The starting design was a nanobody whose CDR2 lay across a helix of the target, with CDR3 reaching over a neighbouring loop and strand. The target was the CRISPR-associated protein Csx16 from Piscirickettsiaceae, possibly just one domain of it. All structures and outcomes here are model predictions, and experiments might show different effects on binding.

Target sequence: MSTLLVTRHVGTIDWLERQGFRVEKVLQHLDIDSVLTGDKVVGNLPIQLAAEVCEKGGRYFHLEVAVPFEYRGKELSAELLDEFNAQISEFKITRVVDGA

Starting nanobody: QVQLQESGGGLVQPGGSLRLSCAASGSLSSIVLMGWYRQAPGKQREQVATIFRYGFIVYADSVKGRFTISRDNAKNTVYLQMNSLKPEDTAVYYCNALSYGRGGGIVESWGQGTQVTVSS

Predicted starting complex, target first:
Amino acid sequence: MSTLLVTRHVGTIDWLERQGFRVEKVLQHLDIDSVLTGDKVVGNLPIQLAAEVCEKGGRYFHLEVAVPFEYRGKELSAELLDEFNAQISEFKITRVVDGA
Amino acid sequence: QVQLQESGGGLVQPGGSLRLSCAASGSLSSIVLMGWYRQAPGKQREQVATIFRYGFIVYADSVKGRFTISRDNAKNTVYLQMNSLKPEDTAVYYCNALSYGRGGGIVESWGQGTQVTVSS
């Protein structure tokens, strides 16, 4: 079982290491077919893809951060992520129409 | 920009040892992780070992206990000590780094590769 970080931003890699979150693989794109039961997936996935992670028995962790408007499109260093009170939260996401 | 140069590959008998080196140059302060991948003929490239900026280390299960990654920050060089080598370790070994790009994106850098051959 692996802990996968799905990100296109290197500041997230640094920030997670500084939080003590043990990332084992860094991916810019998640191949959902490669997710195994027990894997941890960290990122900002579209909700339908996060639901697929959970359906496969994986655990989804979402990076929560409120980025001020003047920083949109700019590089977010680990220091800025701390300044913006970034947090990691686990979500269990289920598609309701499939869960009848 | 980061440039990576591998060295230390070669031919070795089963049970032997090799030490790979990867020297980094260029925009070194931007690197967040360095590591080693390998690719055997007809197989996909696979992660072998990774060392992160603040010292976290990851190994592939197939090499745990036999390989050791280390870093010399003064020389900007990452090493892979490979002990108890097996024919299954035969591959081209590539050094890899992830670093900050413009706009906060990920820049991925690769060395040219160094051949490791384990055979009797």
């Amino acid at each position: 079982m692996s802990t996968l970080l799905v990100t296109r931003h290197v500041g997230t890699i640094d920030w997670l290491e500084r939080q003590g979150f043990r990332v084992e693989k860094v991916l810019q794109h998640l191949d959902i077919d490669s997710v195994l039961t027990g894997d941890k997936v960290v990122g900002n996935l579209p909700i339908q893809l996060a639901a697929e992670v959970c359906e496969k028995g994986g655990r989804y962790f979402h990076l929560e951060v409120a980025v001020p408007f003047e920083y949109r499109g700019k590089e977010l260093s680990a220091e800025l992520l701390d300044e913006f009170n970034a947090q990691i939260s686990e979500f269990k996401i289920t598609r309701v129409v499939d869960g009848a | 920009q980061v440039q990576l140069q591998e060295s230390g590959g070669g031919l070795v008998q089963p049970g032997g040892s090799l030490r790979l080196s990867c020297a980094a140059s260029g925009s070194l302060s931007s690197i967040v992780l360095m590591g080693w991948y390998r690719q055997a003929p007809g197989k996909q490239r696979e992660q072998v070992a990774t060392i992160f900026r603040y010292g976290f280390i990851v190994y592939a299960d197939s090499v745990k206990g036999r390989f050791t990654i280390s870093r010399d920050n003064a020389k900007n060089t990452v090493y892979l000590q490979m002990n108890s080598l097996k024919p299954e370790d035969t591959a081209v070994y590539y050094c890899n780094a992830l670093s900050y790009g413009r706009g906060g994106g990920i820049v991925e850098s690769w060395g040219q590769g160094t051949q490791v051959t384990v055979s009797s």

Residues are numbered sequentially along each chain, without an antibody numbering scheme. The binder's CDR2 residues 53 to 56 all made backbone hydrogen bonds to target E17, while its CDR3 gathered around target V10. In the framework, binder Q47 hydrogen-bonded to the backbone of target E24. Each round was compared with the current lead, initially this design.

Round 1 tried Y54H in CDR2, where the tyrosine lay against target D14, E17 and R18. The variant scored far below the current lead, and no reliable binding pose emerged. Histidine's smaller, more polar ring may have covered this face of the helix poorly.

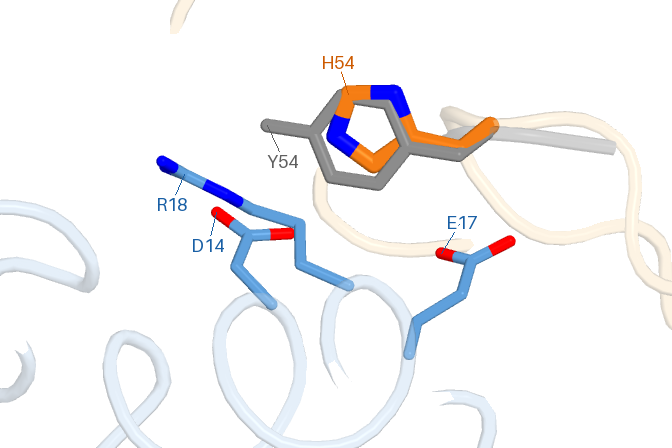
Y54H overlaid on the earlier pose by target D14, E17 and R18, with the old side chain gray, the new one orange and target residues blue. These views use one predicted model apiece and draw its polar contacts as dashes; the discussion ignores those that don't recur across predictions.

Round 2 made F52W, enlarging a CDR2 ring that touched target I13, E17 and V23. The modelled interface was essentially unchanged in quality, and the mutation was not kept. Tryptophan also reached target V26, and binder I106 picked up target I13, but binder R53 lost its packing against D14. The gains and the loss may have cancelled.

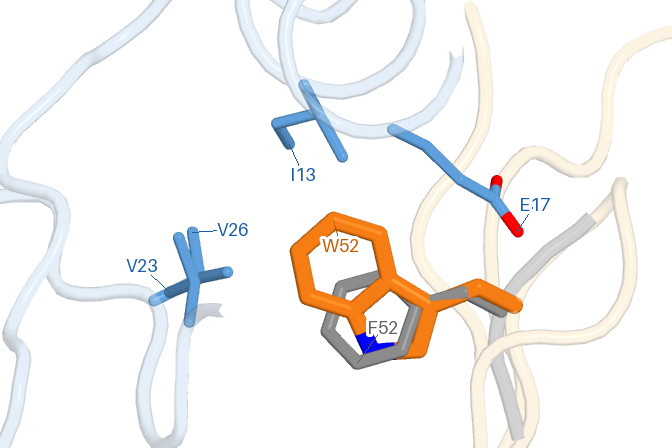
F52W with target I13, E17, V23 and V26.

In round 3, G103H added a side chain to a CDR3 glycine that only grazed target K74 and E75. It scored level with the current lead and was set aside. Histidine merely brushed target G73, so the position probably mattered little, although binder G104 gained a backbone hydrogen bond to target H9.

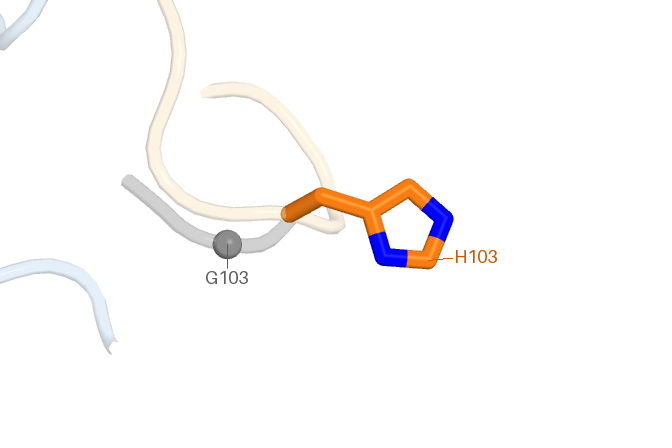
G103H, with no target residue near enough to draw.

Round 4 tested F56V in CDR2, where phenylalanine rested on target E17 and R22. The modelled interface deteriorated. Valine kept the backbone hydrogen bond and packing with E17 but lost R22, suggesting that it was too short to replace the ring.

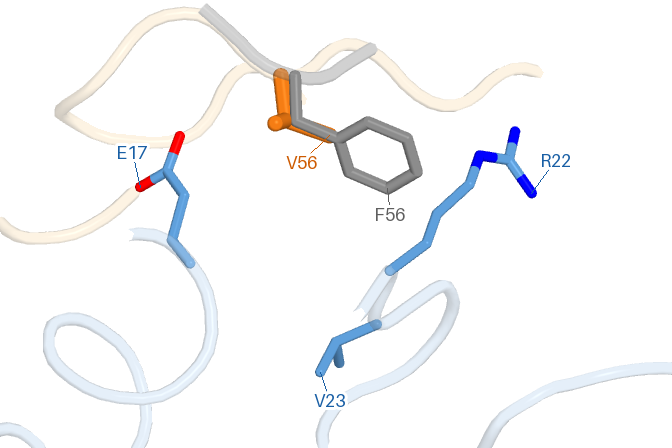
F56V with target E17, R22 and V23.

Round 5 combined V58N in CDR2 with I106Y in CDR3. The valine had touched target E24, and the isoleucine target T7 through V10 and Q28. The pair scored about even with the current lead and was not adopted. Asparagine added a hydrogen bond to the backbone of target V23; tyrosine added one to Q28 but lost T7 and H9. Binder G104 also traded its backbone bond with V10 for one with H9. The separate effects could not be untangled.

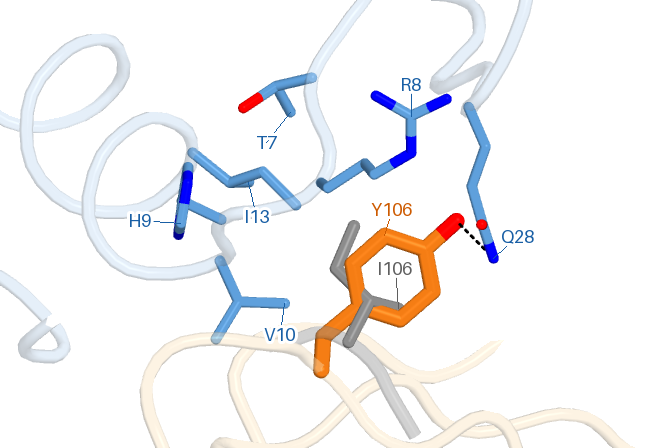
I106Y with target T7, R8, H9, V10, I13 and Q28.

Round 6 introduced R53Y in CDR2, replacing an arginine that packed against target D14 and formed a salt bridge with it. The modelled interface deteriorated sharply, leaving no dependable pose. Tyrosine can donate a hydrogen bond but has no positive charge, which this acidic part of the helix probably favored.

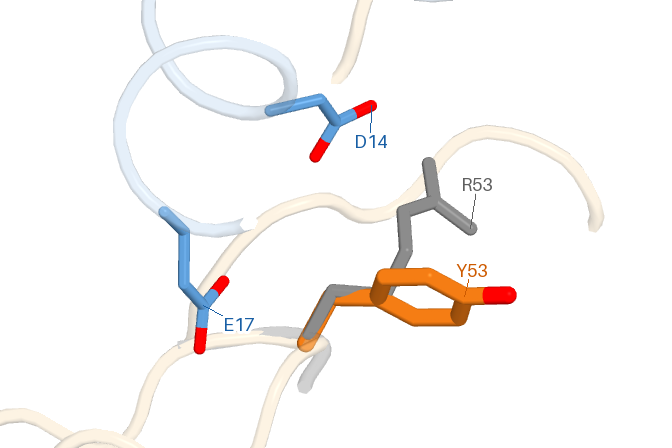
R53Y overlaid on the earlier pose by target D14 and E17.

Round 7 exchanged the same partner of target D14 for leucine, R53L. This scored far below the current lead, again without a settled pose. An aromatic and an aliphatic replacement had now fared alike, pointing to a need for arginine's charge or reach.

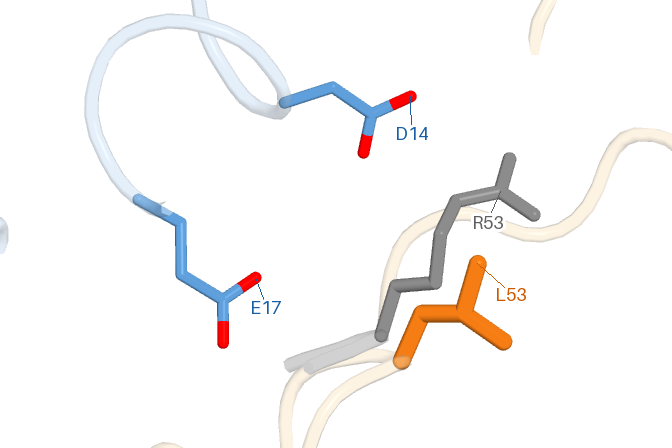
R53L overlaid on the earlier pose by target D14 and E17.

Round 8 made G105L in CDR3, where glycine had only slight contact with target R8 and V10. The modelled interface improved, and the variant became the current lead. Leucine packed against target R8 and H9, and binder I106 gained target I13. Even charged and polar residues offer nonpolar surface along their stems and rings, and leucine probably made use of it.

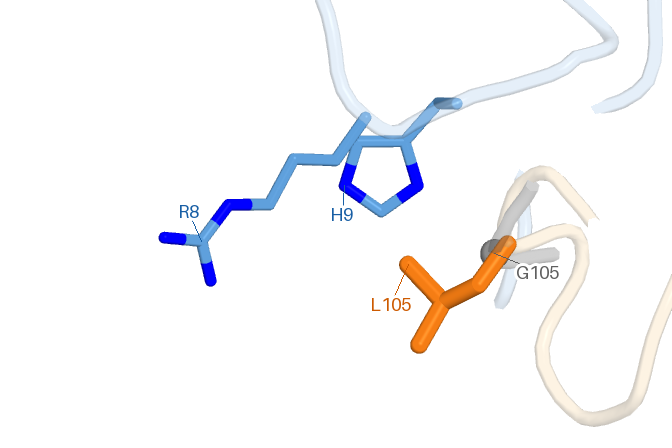
G105L with target R8 and H9.

Round 9 paired V32A in CDR1 with F52W. The valine had sat against target V10, I13 and D14, and the phenylalanine against I13, E17 and V23. Together they scored above the current lead, and both were carried forward. Alanine drew back to light contact, tryptophan again reached target V26, and binder F56 gained target F21. Shrinking one side chain may have made room for the other near I13. F52W had been neutral on the earlier design, but V32A was never tested alone, so the credit belonged to the pair.

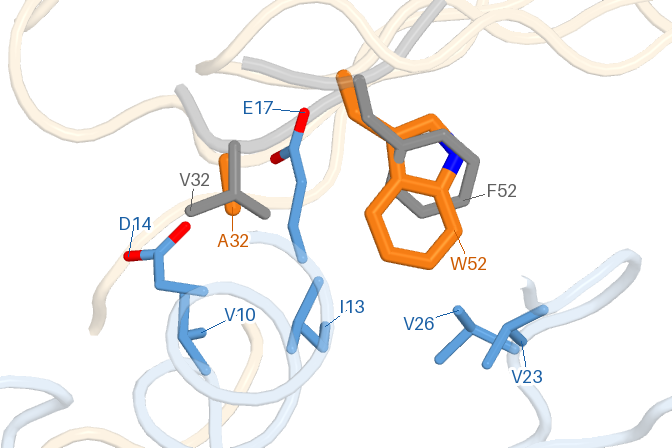
F52W and V32A with target V10, I13, D14, E17, V23 and V26.

In round 10, Y54K replaced the ring covering target D14, E17 and R18. The modelled interface deteriorated badly, and the pose became uncertain. A positive charge might seem suited to two acidic neighbours, but a flexible lysine probably could not supply tyrosine's broad packing surface.

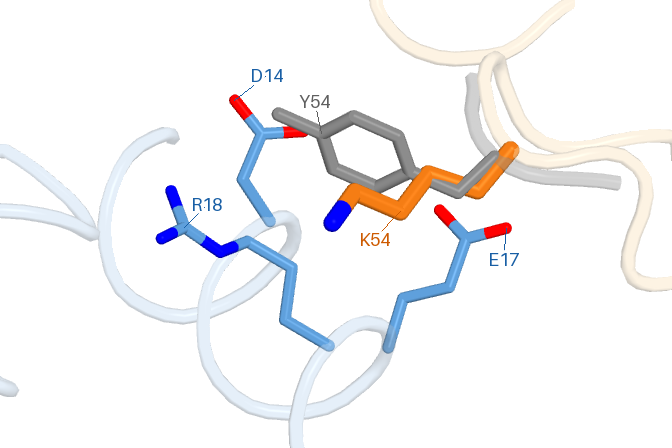
Y54K overlaid on the earlier pose by target D14, E17 and R18.

Round 11 tried Y100F in CDR3, removing the hydroxyl from a tyrosine that touched target V10 and E75 and hydrogen-bonded to D14. The variant scored far below the current lead and could not be placed with confidence. One possibility was that a bulky ring near these acidic residues needed its polar tip.

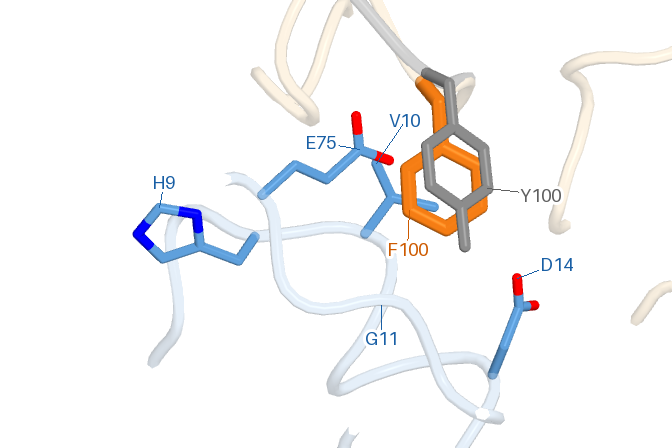
Y100F overlaid on the earlier pose by target H9, V10, G11, D14 and E75.

Round 12 put arginine in place of the tyrosine lying on target D14, E17 and R18, giving Y54R. Its score fell far below the current lead's, with no trustworthy pose. Repulsion from R18 may have contributed, but the common thread with histidine and lysine was the loss of the large, neutral ring.

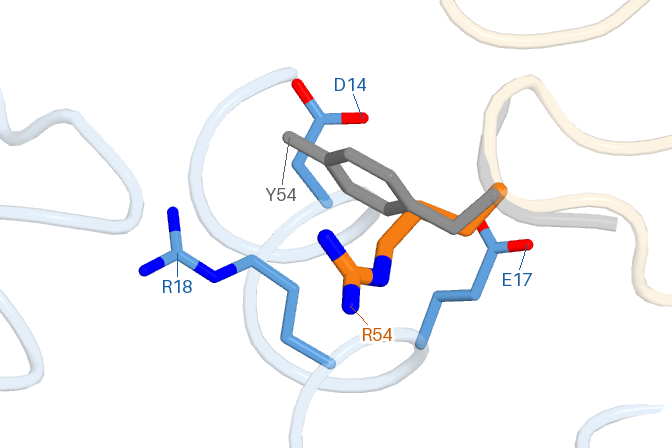
Y54R overlaid on the earlier pose by target D14, E17 and R18.

Round 13 made L105D, changing the leucine that rested on target R8 and H9. The modelled interface deteriorated greatly. Aspartate held no consistent contact with the target, and binder G104 lost a backbone hydrogen bond it had been making to target E75. Despite the nearby arginine, this site appeared to reward nonpolar packing over an opposite charge.

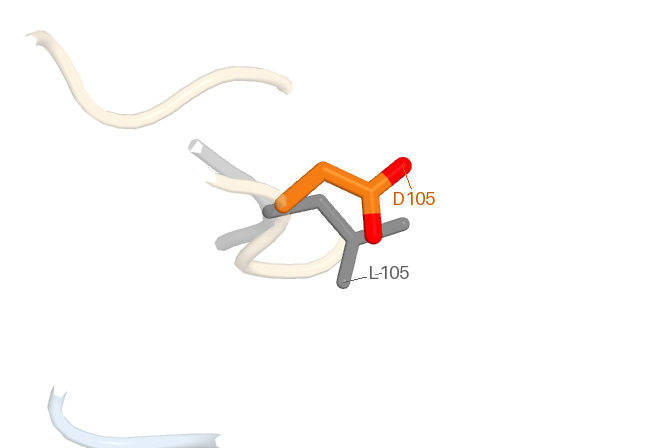
L105D, with the old binder overlaid on the new pose and no target residue near enough to draw.

Round 14 tested G104I at a CDR3 glycine whose backbone hydrogen-bonded to target V10 and E75. It scored far below the current lead, and no convincing pose was found. A branched side chain may have crowded the target or prevented a backbone conformation that glycine adopts easily.

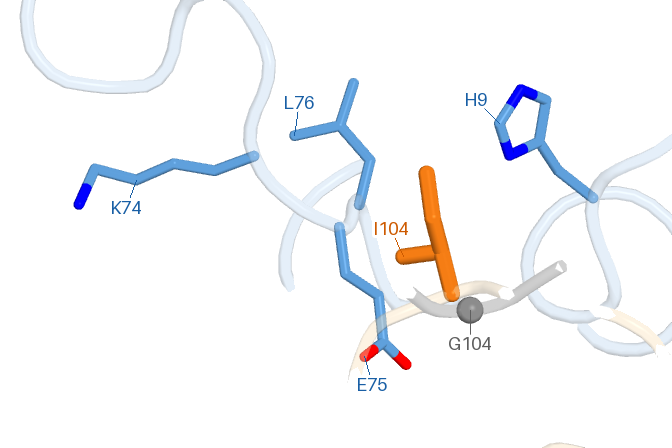
G104I overlaid on the earlier pose by target H9, K74, E75 and L76.

Round 15 applied R53Y to the updated design, in which arginine still formed its salt bridge with target D14. Once more the modelled interface deteriorated severely and the pose was unresolved. The added packing elsewhere apparently could not compensate for the arginine.

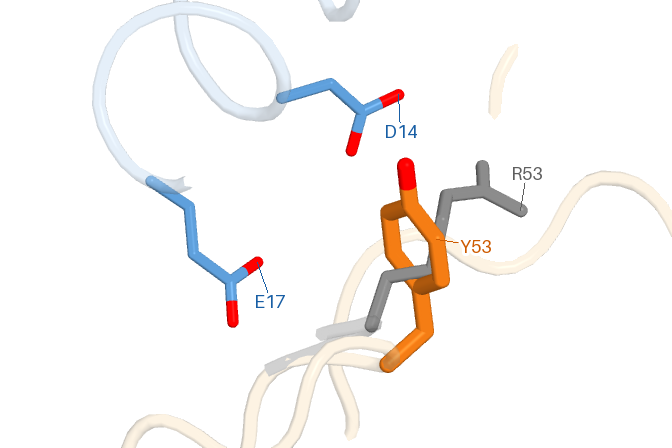
R53Y overlaid on the earlier pose by target D14 and E17.

Round 16 combined F56V and V58I in CDR2. Phenylalanine now spanned target E17 and G20 through R22, while valine touched E24. The pair scored far below the current lead, without a reliable pose. F56V had been harmful alone and probably contributed, but the share due to V58I remained unknown.

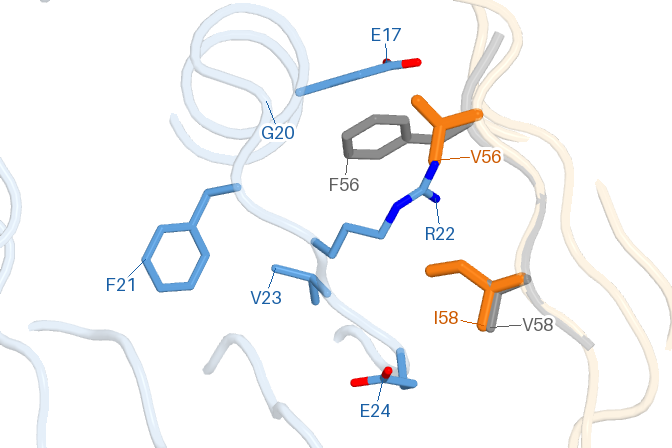
F56V and V58I overlaid on the earlier pose by target E17 and G20 through E24.

In round 17, G104S gave a small polar side chain to the glycine bonded to target V10 and E75. The modelled interface deteriorated markedly, leaving the pose in doubt. Since serine fared as poorly as isoleucine, the loop probably needed glycine's flexibility or had no room for a side chain.

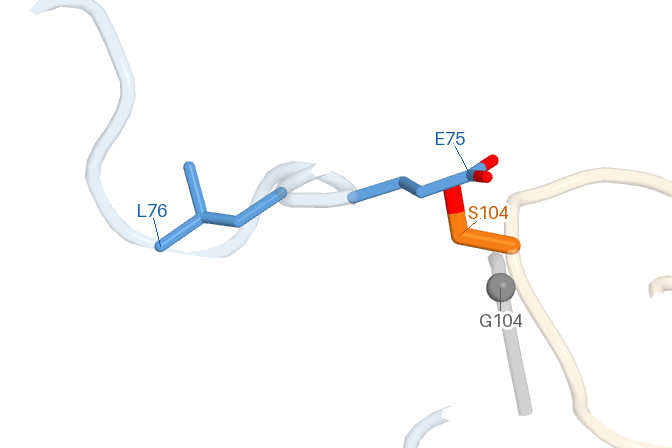
G104S overlaid on the earlier pose by target E75 and L76.

Round 18 made Y100A, removing the ring that touched target V10 and E75 and hydrogen-bonded to D14. The variant scored above the current lead and took its place. Alanine kept only V10, while binder A32 settled against target I13. The D14 hydrogen bond was therefore dispensable, and its loss alone could not explain Y100F. Perhaps the ring carried a crowding or burial cost that the hydroxyl partly repaid and alanine avoided, though the contacts did not establish this.

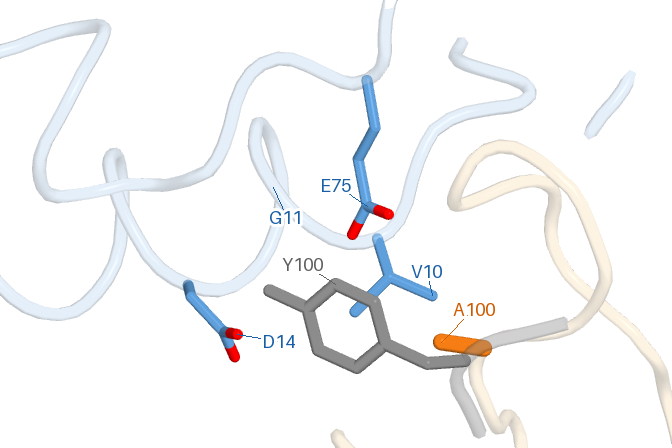
Y100A with target V10, G11, D14 and E75.

Round 19 tried F56H, where phenylalanine lay against target E17, G20 and F21. It scored on a par with the current lead and was not kept. Histidine retained E17, exchanged G20 and F21 for R22, and hydrogen-bonded to the backbone of V23, while binder A32 lost its packing on I13. Set beside the valine result, this suggested that a flat ring suited the position, even a polar one.

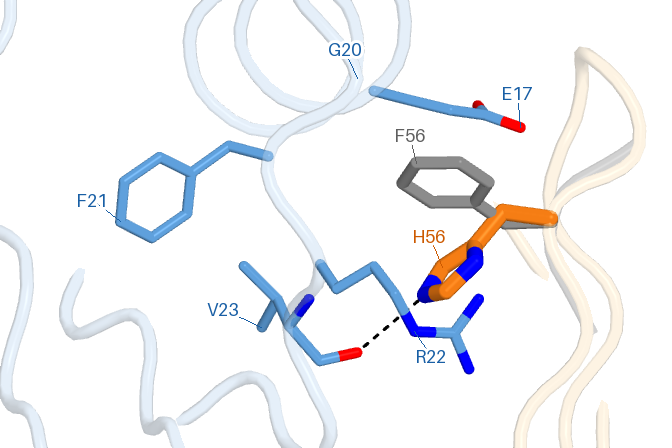
F56H with target E17, G20, F21, R22 and V23.

The best design overall came from round 18 and carried V32A, F52W, Y100A and G105L. It scored far above the starting design, and its interface was predicted with confidence.

Final nanobody: QVQLQESGGGLVQPGGSLRLSCAASGSLSSIALMGWYRQAPGKQREQVATIWRYGFIVYADSVKGRFTISRDNAKNTVYLQMNSLKPEDTAVYYCNALSAGRGGLIVESWGQGTQVTVSS

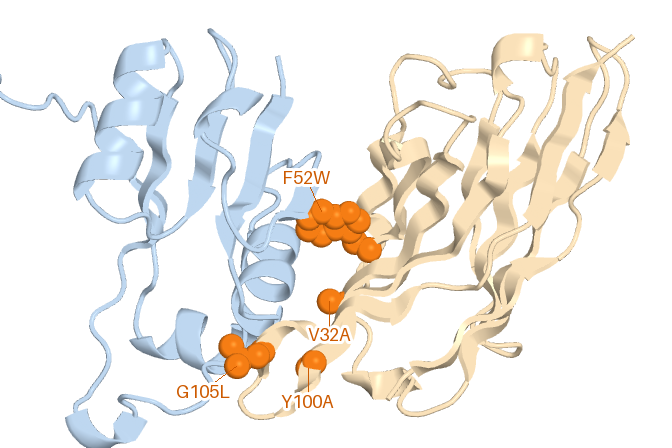
The final complex, with the target pale blue, the binder pale orange and side chains that differ from the start as orange spheres.

For this target, the predictions favor a CDR2 anchored to the helix through backbone hydrogen bonds with E17. They favor arginine at binder position 53 to pair with target D14, tyrosine at 54 to cover D14, E17 and R18, and a ring at 56, either phenylalanine or histidine. Tryptophan at 52, spanning target I13, V23 and V26, was favored in combination with alanine at 32.

In CDR3, the predictions favor alanine at 100 against target V10, glycine at 104 for close backbone contact, and leucine at 105 on target R8 and H9, with isoleucine at 106 packing alongside. They argue against uncharged replacements at 53, basic residues or histidine at 54, valine at 56, phenylalanine at 100, a side chain at 104 and aspartate at 105. Apart from the salt bridge to D14, the modelled interface responded better to well-fitted packing than to charges placed near apparent partners.